Mutating a minibinder against a BrnT family toxin

A phenylalanine on a helix near the C-terminus was the landmark of the binding site on this target, a bacterial toxin of the BrnT family. The site extended along that helix and across to a pair of strands bearing an isoleucine and an arginine.

Target sequence: MYNKLRIVFDPEKDKQNQIKHQGVSLIEAVDFDWCEAVYIKDKRRDYGEHRVIAFGILNNRLFVVVFVDRENERRVISLRKANFREVKRYAQT

Starting binder, 93 residues: DKHLERMLKEIEEFLKANPELAAKMSERAIEYVKNYVEYALLAAKAGGEEGEKYRKIAKEYFQLAMNSSKAARRFTLAMQVLVEKEIKELKAQ

The predicted pose of the binder on its target:
Amino acid sequence: MYNKLRIVFDPEKDKQNQIKHQGVSLIEAVDFDWCEAVYIKDKRRDYGEHRVIAFGILNNRLFVVVFVDRENERRVISLRKANFREVKRYAQT
Amino acid sequence: DKHLERMLKEIEEFLKANPELAAKMSERAIEYVKNYVEYALLAAKAGGEEGEKYRKIAKEYFQLAMNSSKAARRFTLAMQVLVEKEIKELKAQ
Repeated sequence: MYNKLRIVFDPEKDKQNQIKHQGVSLIEAVDFDWCEAVYIKDKRRDYGEHRVIAFGILNNRLFVVVFVDRENERRVISLRKANFREVKRYAQT
Repeated sequence: DKHLERMLKEIEEFLKANPELAAKMSERAIEYVKNYVEYALLAAKAGGEEGEKYRKIAKEYFQLAMNSSKAARRFTLAMQVLVEKEIKELKAQ
């Protein structure tokens, strides 16, 4: 039985993510709790693609993942710890 | 200790600001979070073997809180962000 979308990412985006977000690698999205995550479609801007924001648990902490799904792949664009404002909003849902 | 007092005040204020979340939390779960915060601060102040002992105790209370309920999990994740900010400030002094 096949399971879920394959996690993929651009190596250059991964380098940028690690620099910007305290060493967090996009590969860690493999361990993100996609099943229990809260998903928000980002319709506030025209990004030229259908970006989705997920709030979920990774390593006993709330993380924020931005990704785009295509066919059998989930392309992760960014991965970072949630800030307090985001955690507070998450607590209210 | 003024760091602990500030965190306990923040816990109280957060629960007051989020009454629906607070109503879903047991007093026991709230106590687990308070103990997590206290031992996390003690661990940050202590070094060596004693700091390691406090970190293990903090982890135990963190997991007890995370496993109590969905409400407790959300509250614990919020307090985790706040106590880590407090620890960062404590270590910068």

The binder's fifth helix supplied much of the starting interface, spanning the target from I57, N60 and R61 to F84, Y90 and T93. Its first and fourth helices and a loop added flanking contacts. Each mutant was made from the best design so far, the current lead, and compared with it. All structures and effects came from a computer model of the interface, and none was measured.

Mutant 1. The binding prediction for F14Q with M66L was a large loss. F14, in the binder's first helix, had rested against target K88 and A91, while M66, in the fourth, only grazed target I57. The mutant could not be placed on the target with confidence. Trading an aromatic ring for a polar amide may have removed important packing, although M66L could also have contributed.

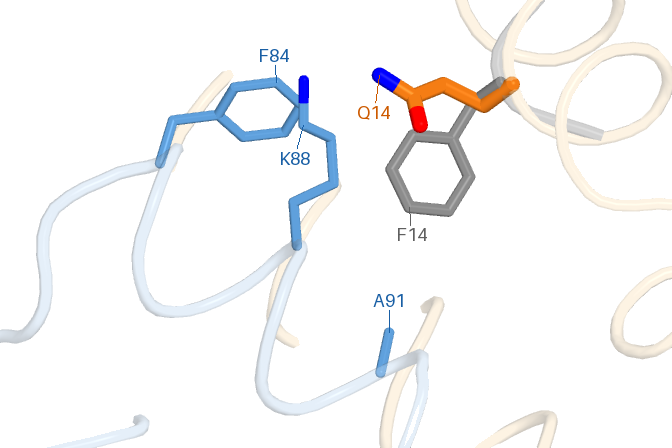
F14Q laid onto the earlier design's pose, with the old side chain gray, the new one orange and target F84, K88 and A91 blue. Each close-up shows one of several predicted models, with close polar atoms joined by dashes; the discussion ignores those that don't recur across predictions.

Mutant 2. Given N18H and F62E, the model expected greatly diminished binding. The binder's loop residue N18 had donated or accepted a hydrogen bond with target Q92, and F62, in the fourth helix, had covered target N60. No reliable complex emerged. Glutamate was plausibly a poor substitute for a flat, nonpolar ring, and histidine may have disturbed the hydrogen bond.

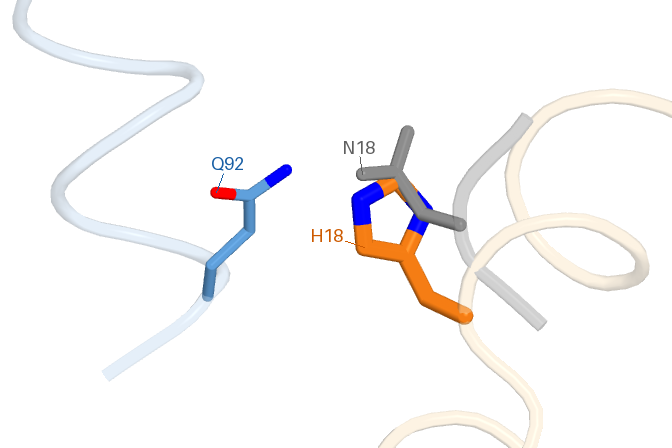
N18H beside target Q92.

Mutant 3. With Q80D and L82M, both in the fifth helix, the binder was predicted to grip far less well. Q80 had hydrogen-bonded to the backbone of target N60 and lain against R61, while binder L82 met target F84. The mutant's placement was uncertain. Aspartate is shorter than glutamine and lacks its hydrogen-bond donor, which offered one explanation; the greater flexibility of methionine offered another.

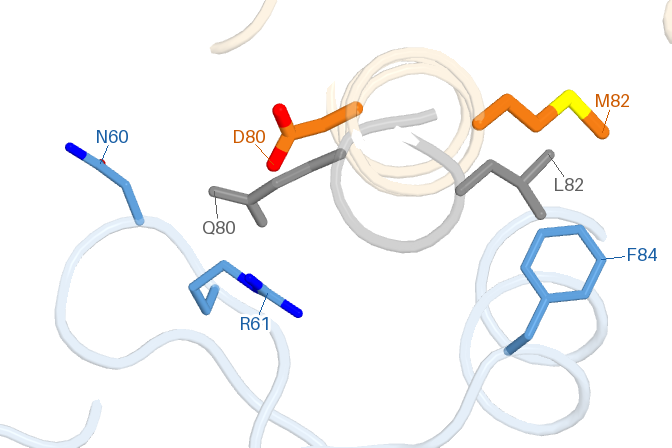
Q80D and L82M with target N60, R61 and F84.

Mutant 4. For E20K with M66F, the computed result was a gain in binding, and this mutant became the current lead. Position 20, in the binder's second helix, made no lasting target contact as either residue. Where methionine had merely brushed target I57, F66 settled against target N60, although binder R73 lost its contact with I57. The new ring seemed the likelier source of the gain, but neither mutation was tested alone.

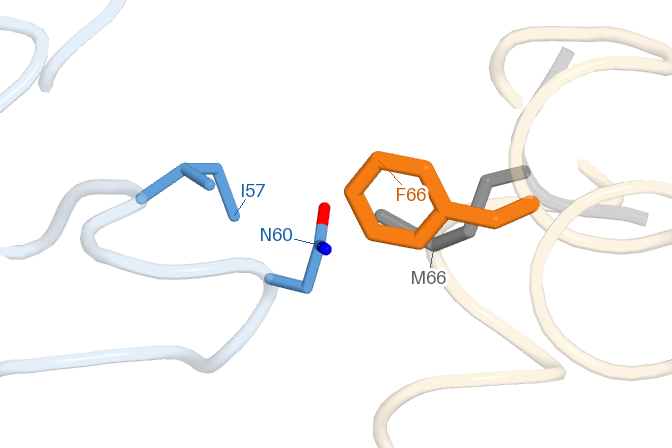
M66F near target I57 and N60.

Mutant 5. Given R55K and F66W, the model expected improved binding, and both were carried forward. Binder position 55, in the fourth helix, had no persistent contact with the target before or after. W66 kept the contact with target N60 and also reached I57, while binder L77 gained packing against target Y90. The broader indole ring probably helped by bridging the target's loop and strand, though an indirect effect of R55K remained possible.

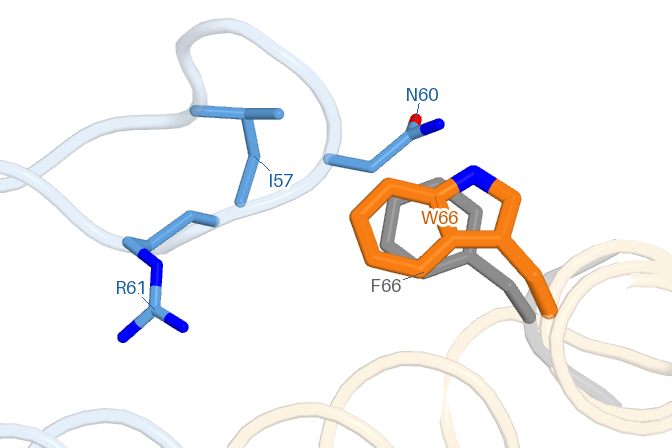
F66W with target I57, N60 and R61.

Mutant 6. With V81L and E84K, the modelled grip was far weaker. In the binder's fifth helix, V81 had touched target F84, and E84 had formed a salt bridge with target R61. The model found no convincing arrangement for the mutant. Lysine would have set one positive charge against another, and the larger leucine may have crowded the target's ring.

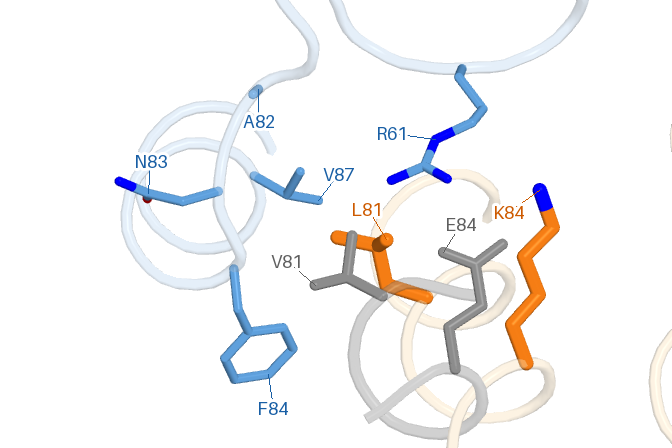
V81L and E84K among target R61, A82, N83, F84 and V87.

Mutant 7. The prediction for N18H with W66L was a large loss of binding. These mutations replaced the amide that bonded to target Q92 and the indole that spanned target I57 and N60, and the resulting complex was too uncertain to interpret. Histidine at binder position 18 and leucine at 66 had each appeared in an earlier loss, but always with a second mutation, so their separate costs remained unknown.

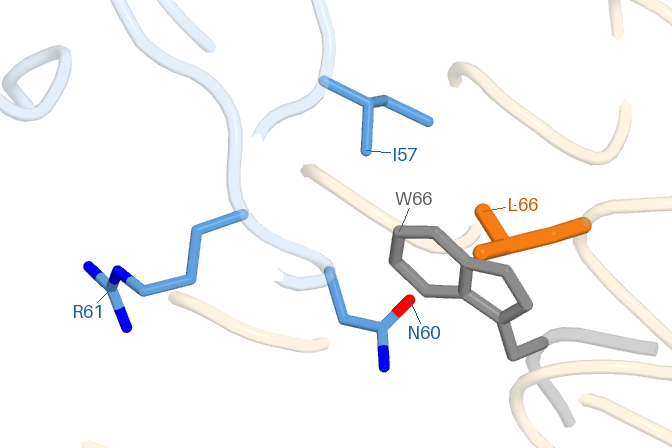
W66L beside target I57, N60 and R61.

Mutant 8. Given N18L and E84D, the model expected greatly improved binding, making this the current lead. L18 gave up the hydrogen bond to target Q92 and instead nestled against K88, A91 and Q92. Binder D84 preserved the salt bridge to target R61, and binder L77 gained contact with target L62. An exposed hydrogen bond often contributes little because water competes for it, so covering the helix's nonpolar atoms with leucine may have been worth more. The shorter acid could also have helped.

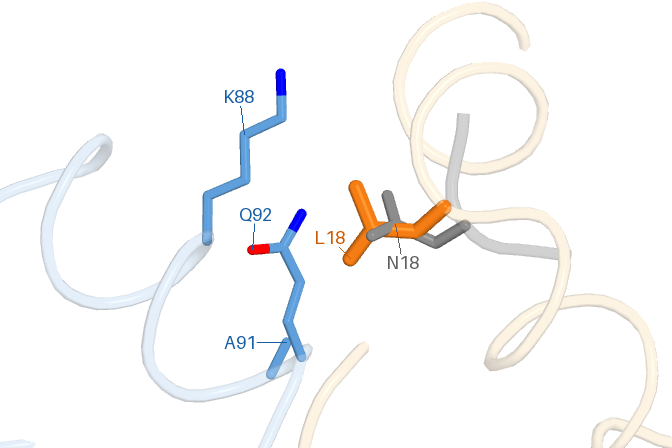
N18L with target K88, A91 and Q92.

Mutant 9. Carrying L21V and R74E, the binder was predicted to hold the target far less tightly. Position 21, in its second helix, only skimmed target A91 either way. In the fifth helix, E74 still lay against target Y90 and A91 but lacked arginine's hydrogen bonds to T93, including that to the backbone. Binder L18 also lost target A91, and binder L77 lost target Y90. The end of the target chain apparently suited a positively charged donor better than an acid.

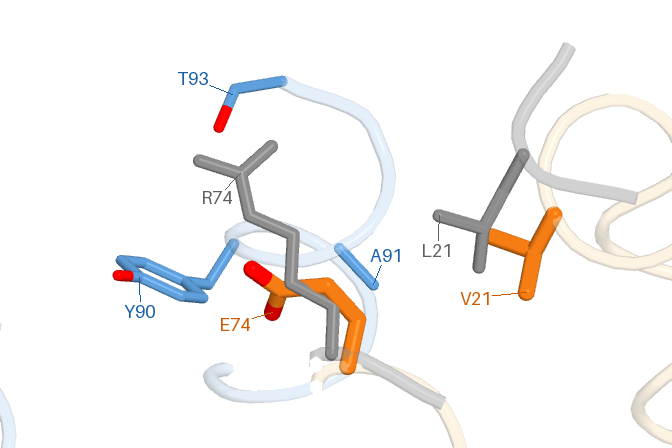
R74E and L21V near target Y90, A91 and T93.

Mutant 10. The computed effect of F14W with L18V was a large drop in binding. W14 retained phenylalanine's contacts with target F84 and K88 and added A91, but V18 reached only target Q92, and binder L77 parted from target L62. The shorter, beta-branched valine probably covered the target helix less well. Tryptophan either failed to compensate or imposed a cost of its own.

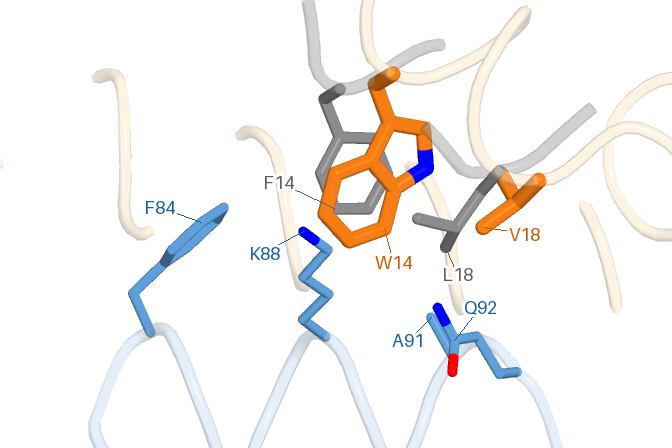
F14W and L18V with target F84, K88, A91 and Q92.

Mutant 11. Given F14V and F62V, much weaker binding was expected. V14 lost target K88 and scarcely reached F84, while V62 hardly met target N60. Packing also lapsed between binder L18 and target A91, and between binder R74 and target Y90. A new salt bridge from binder D84 to target K81 did not rescue the design, suggesting that the surface covered by one or both rings mattered more.

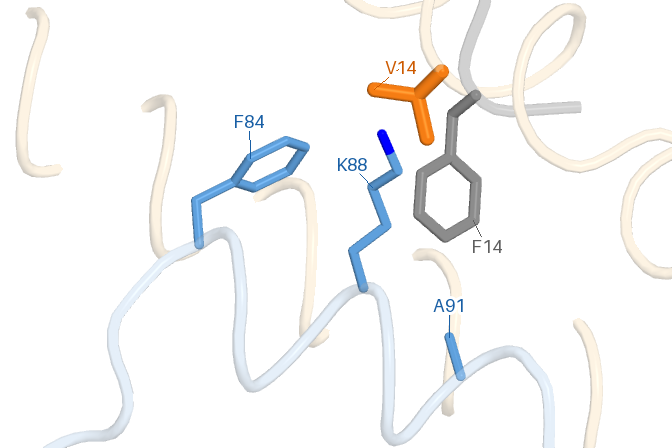
F14V beside target F84, K88 and A91.

Mutant 12. With F62H and A78I, the predicted grip weakened sharply. In the binder's fifth helix, A78 had lightly touched target F84 and V87, whereas I78 pressed against V87 and A91. However, H62 kept only a glancing contact with target N60, binder L18 lost target K88 and A91, and binder R74 lost target Y90. Isoleucine may have acted as a wedge, gaining contacts at its neighbors' expense, although H62 could also have explained the loss.

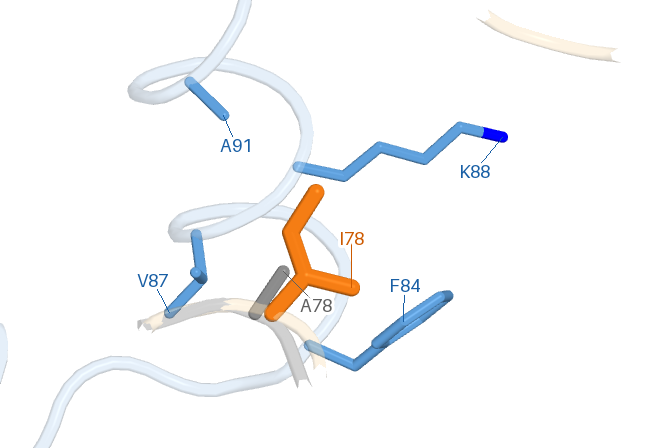
A78I among target F84, V87, K88 and A91.

Mutant 13. For L18A with L82K, the forecast was a large loss of binding. A18 still touched target Q92 but fell short of K88 and A91. K82 lay against target F84, as leucine had, but brought a charge to a nonpolar contact. Both mutations plausibly reduced the benefit of excluding water from the target helix.

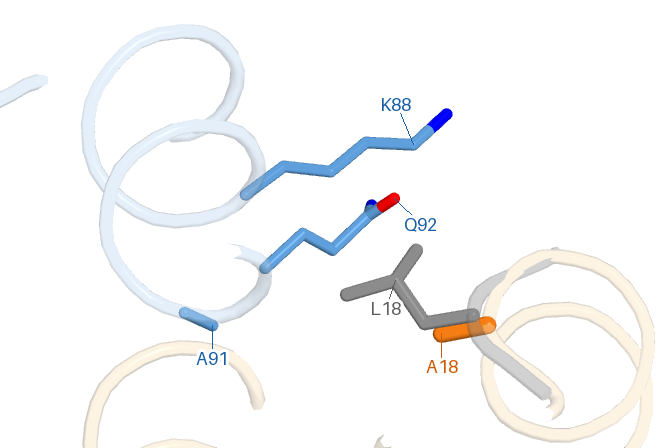
L18A near target K88, A91 and Q92.

Mutant 14. Given F14W and L77Q, the model anticipated severely diminished binding. L77, in the binder's fifth helix, had sat amid target I57, R61, L62 and Y90, where strands and helix met, and binder F14 had leaned on target F84 and K88. No dependable binding mode was found. Burying a polar amide in leucine's place was probably costly, but W14 had also featured in the loss of mutant 10.

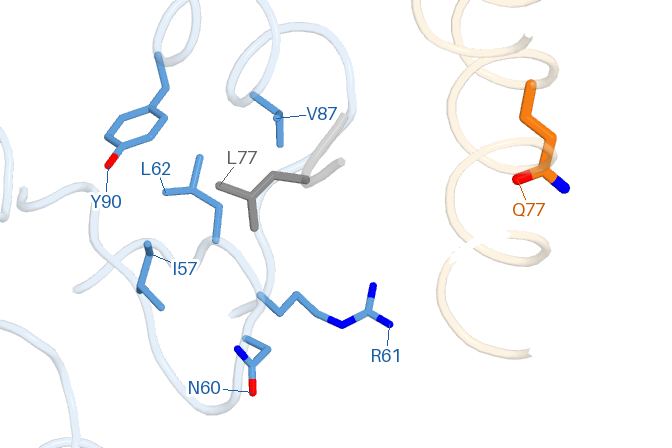
L77Q laid onto the earlier design's pose, with target I57, N60, R61, L62, V87 and Y90.

Mutant 15. With L18N and W66F, the binder's computed hold was far poorer. N18 exchanged leucine's packing for the former hydrogen bond to target Q92, and F66 touched target I57 without covering N60. Binder R73 and V81 picked up target I57 and V87, respectively, while binder L77 lost target L62. Because K55 and D84 remained in the binder, this double reversal supported the value of L18 and W66 as a pair.

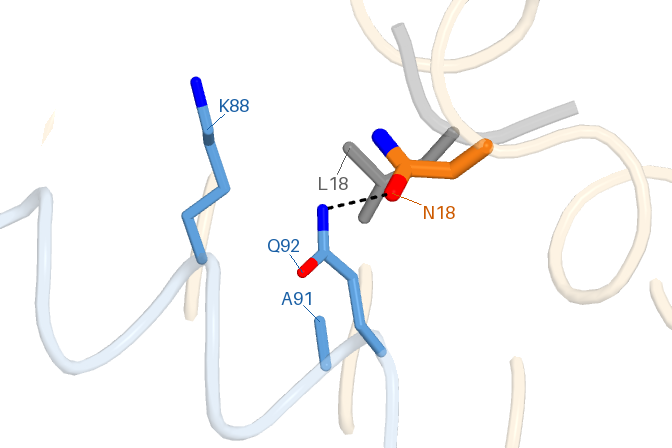
L18N with target K88, A91 and Q92.

Mutant 16. The binding prediction for L18A with L82G was a steep loss. A18 again reached only target Q92, and G82 made little contact with target F84. Binder F14 also lost that ring, and binder L77 lost target L62 and Y90. A hydrogen bond from binder R74 to the backbone of target Y90 and packing of binder V81 against target V87 did not compensate. Besides removing nonpolar surface, glycine may have destabilized the fifth helix.

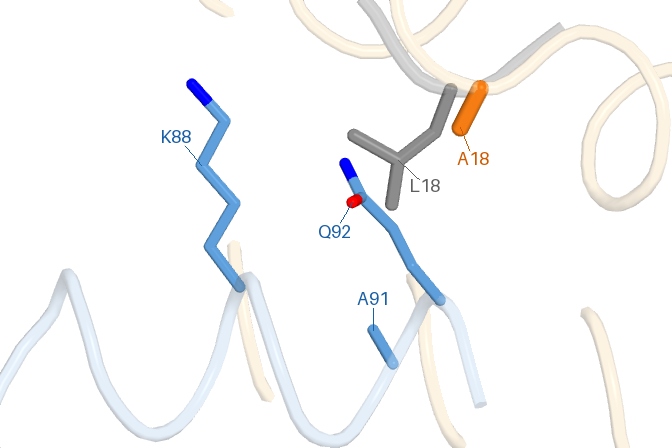
L18A beside target K88, A91 and Q92.

The best design overall was mutant 8, predicted to bind far better than the starting binder. It carried N18L, E20K, R55K, M66W and E84D.

Final sequence: DKHLERMLKEIEEFLKALPKLAAKMSERAIEYVKNYVEYALLAAKAGGEEGEKYKKIAKEYFQLAWNSSKAARRFTLAMQVLVDKEIKELKAQ

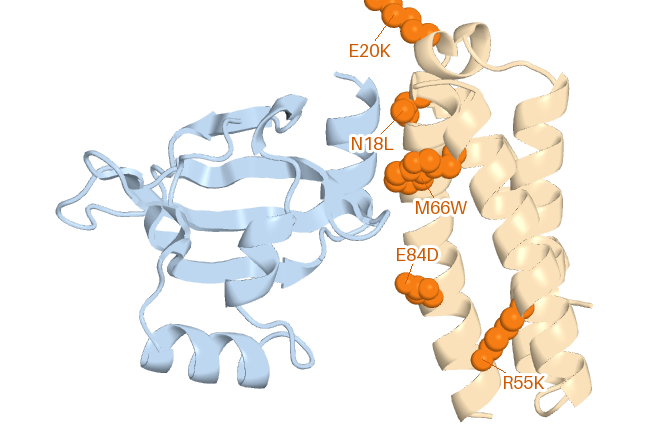
The final complex, with the target pale blue, the binder pale orange and side chains that differ from the start as orange spheres.

The predictions favored broad nonpolar coverage of this target, although paired mutations left each position's share an inference. On the binder, that meant phenylalanine at 14, leucine at 18 and 82, and valine at 81 against the target helix. It also meant phenylalanine at 62 over target N60, tryptophan at 66 across target I57 and N60, and leucine at 77 between the target's strands and Y90. The favored polar anchors were arginine at 74 for target T93, glutamine at 80 for the backbone of target N60, and an acid at 84 for target R61. The predictions argued against shrinking the binder's nonpolar side chains or making them polar, reversing its charges at 74 or 84, and, more tentatively, adding bulk at 14, 78 or 81.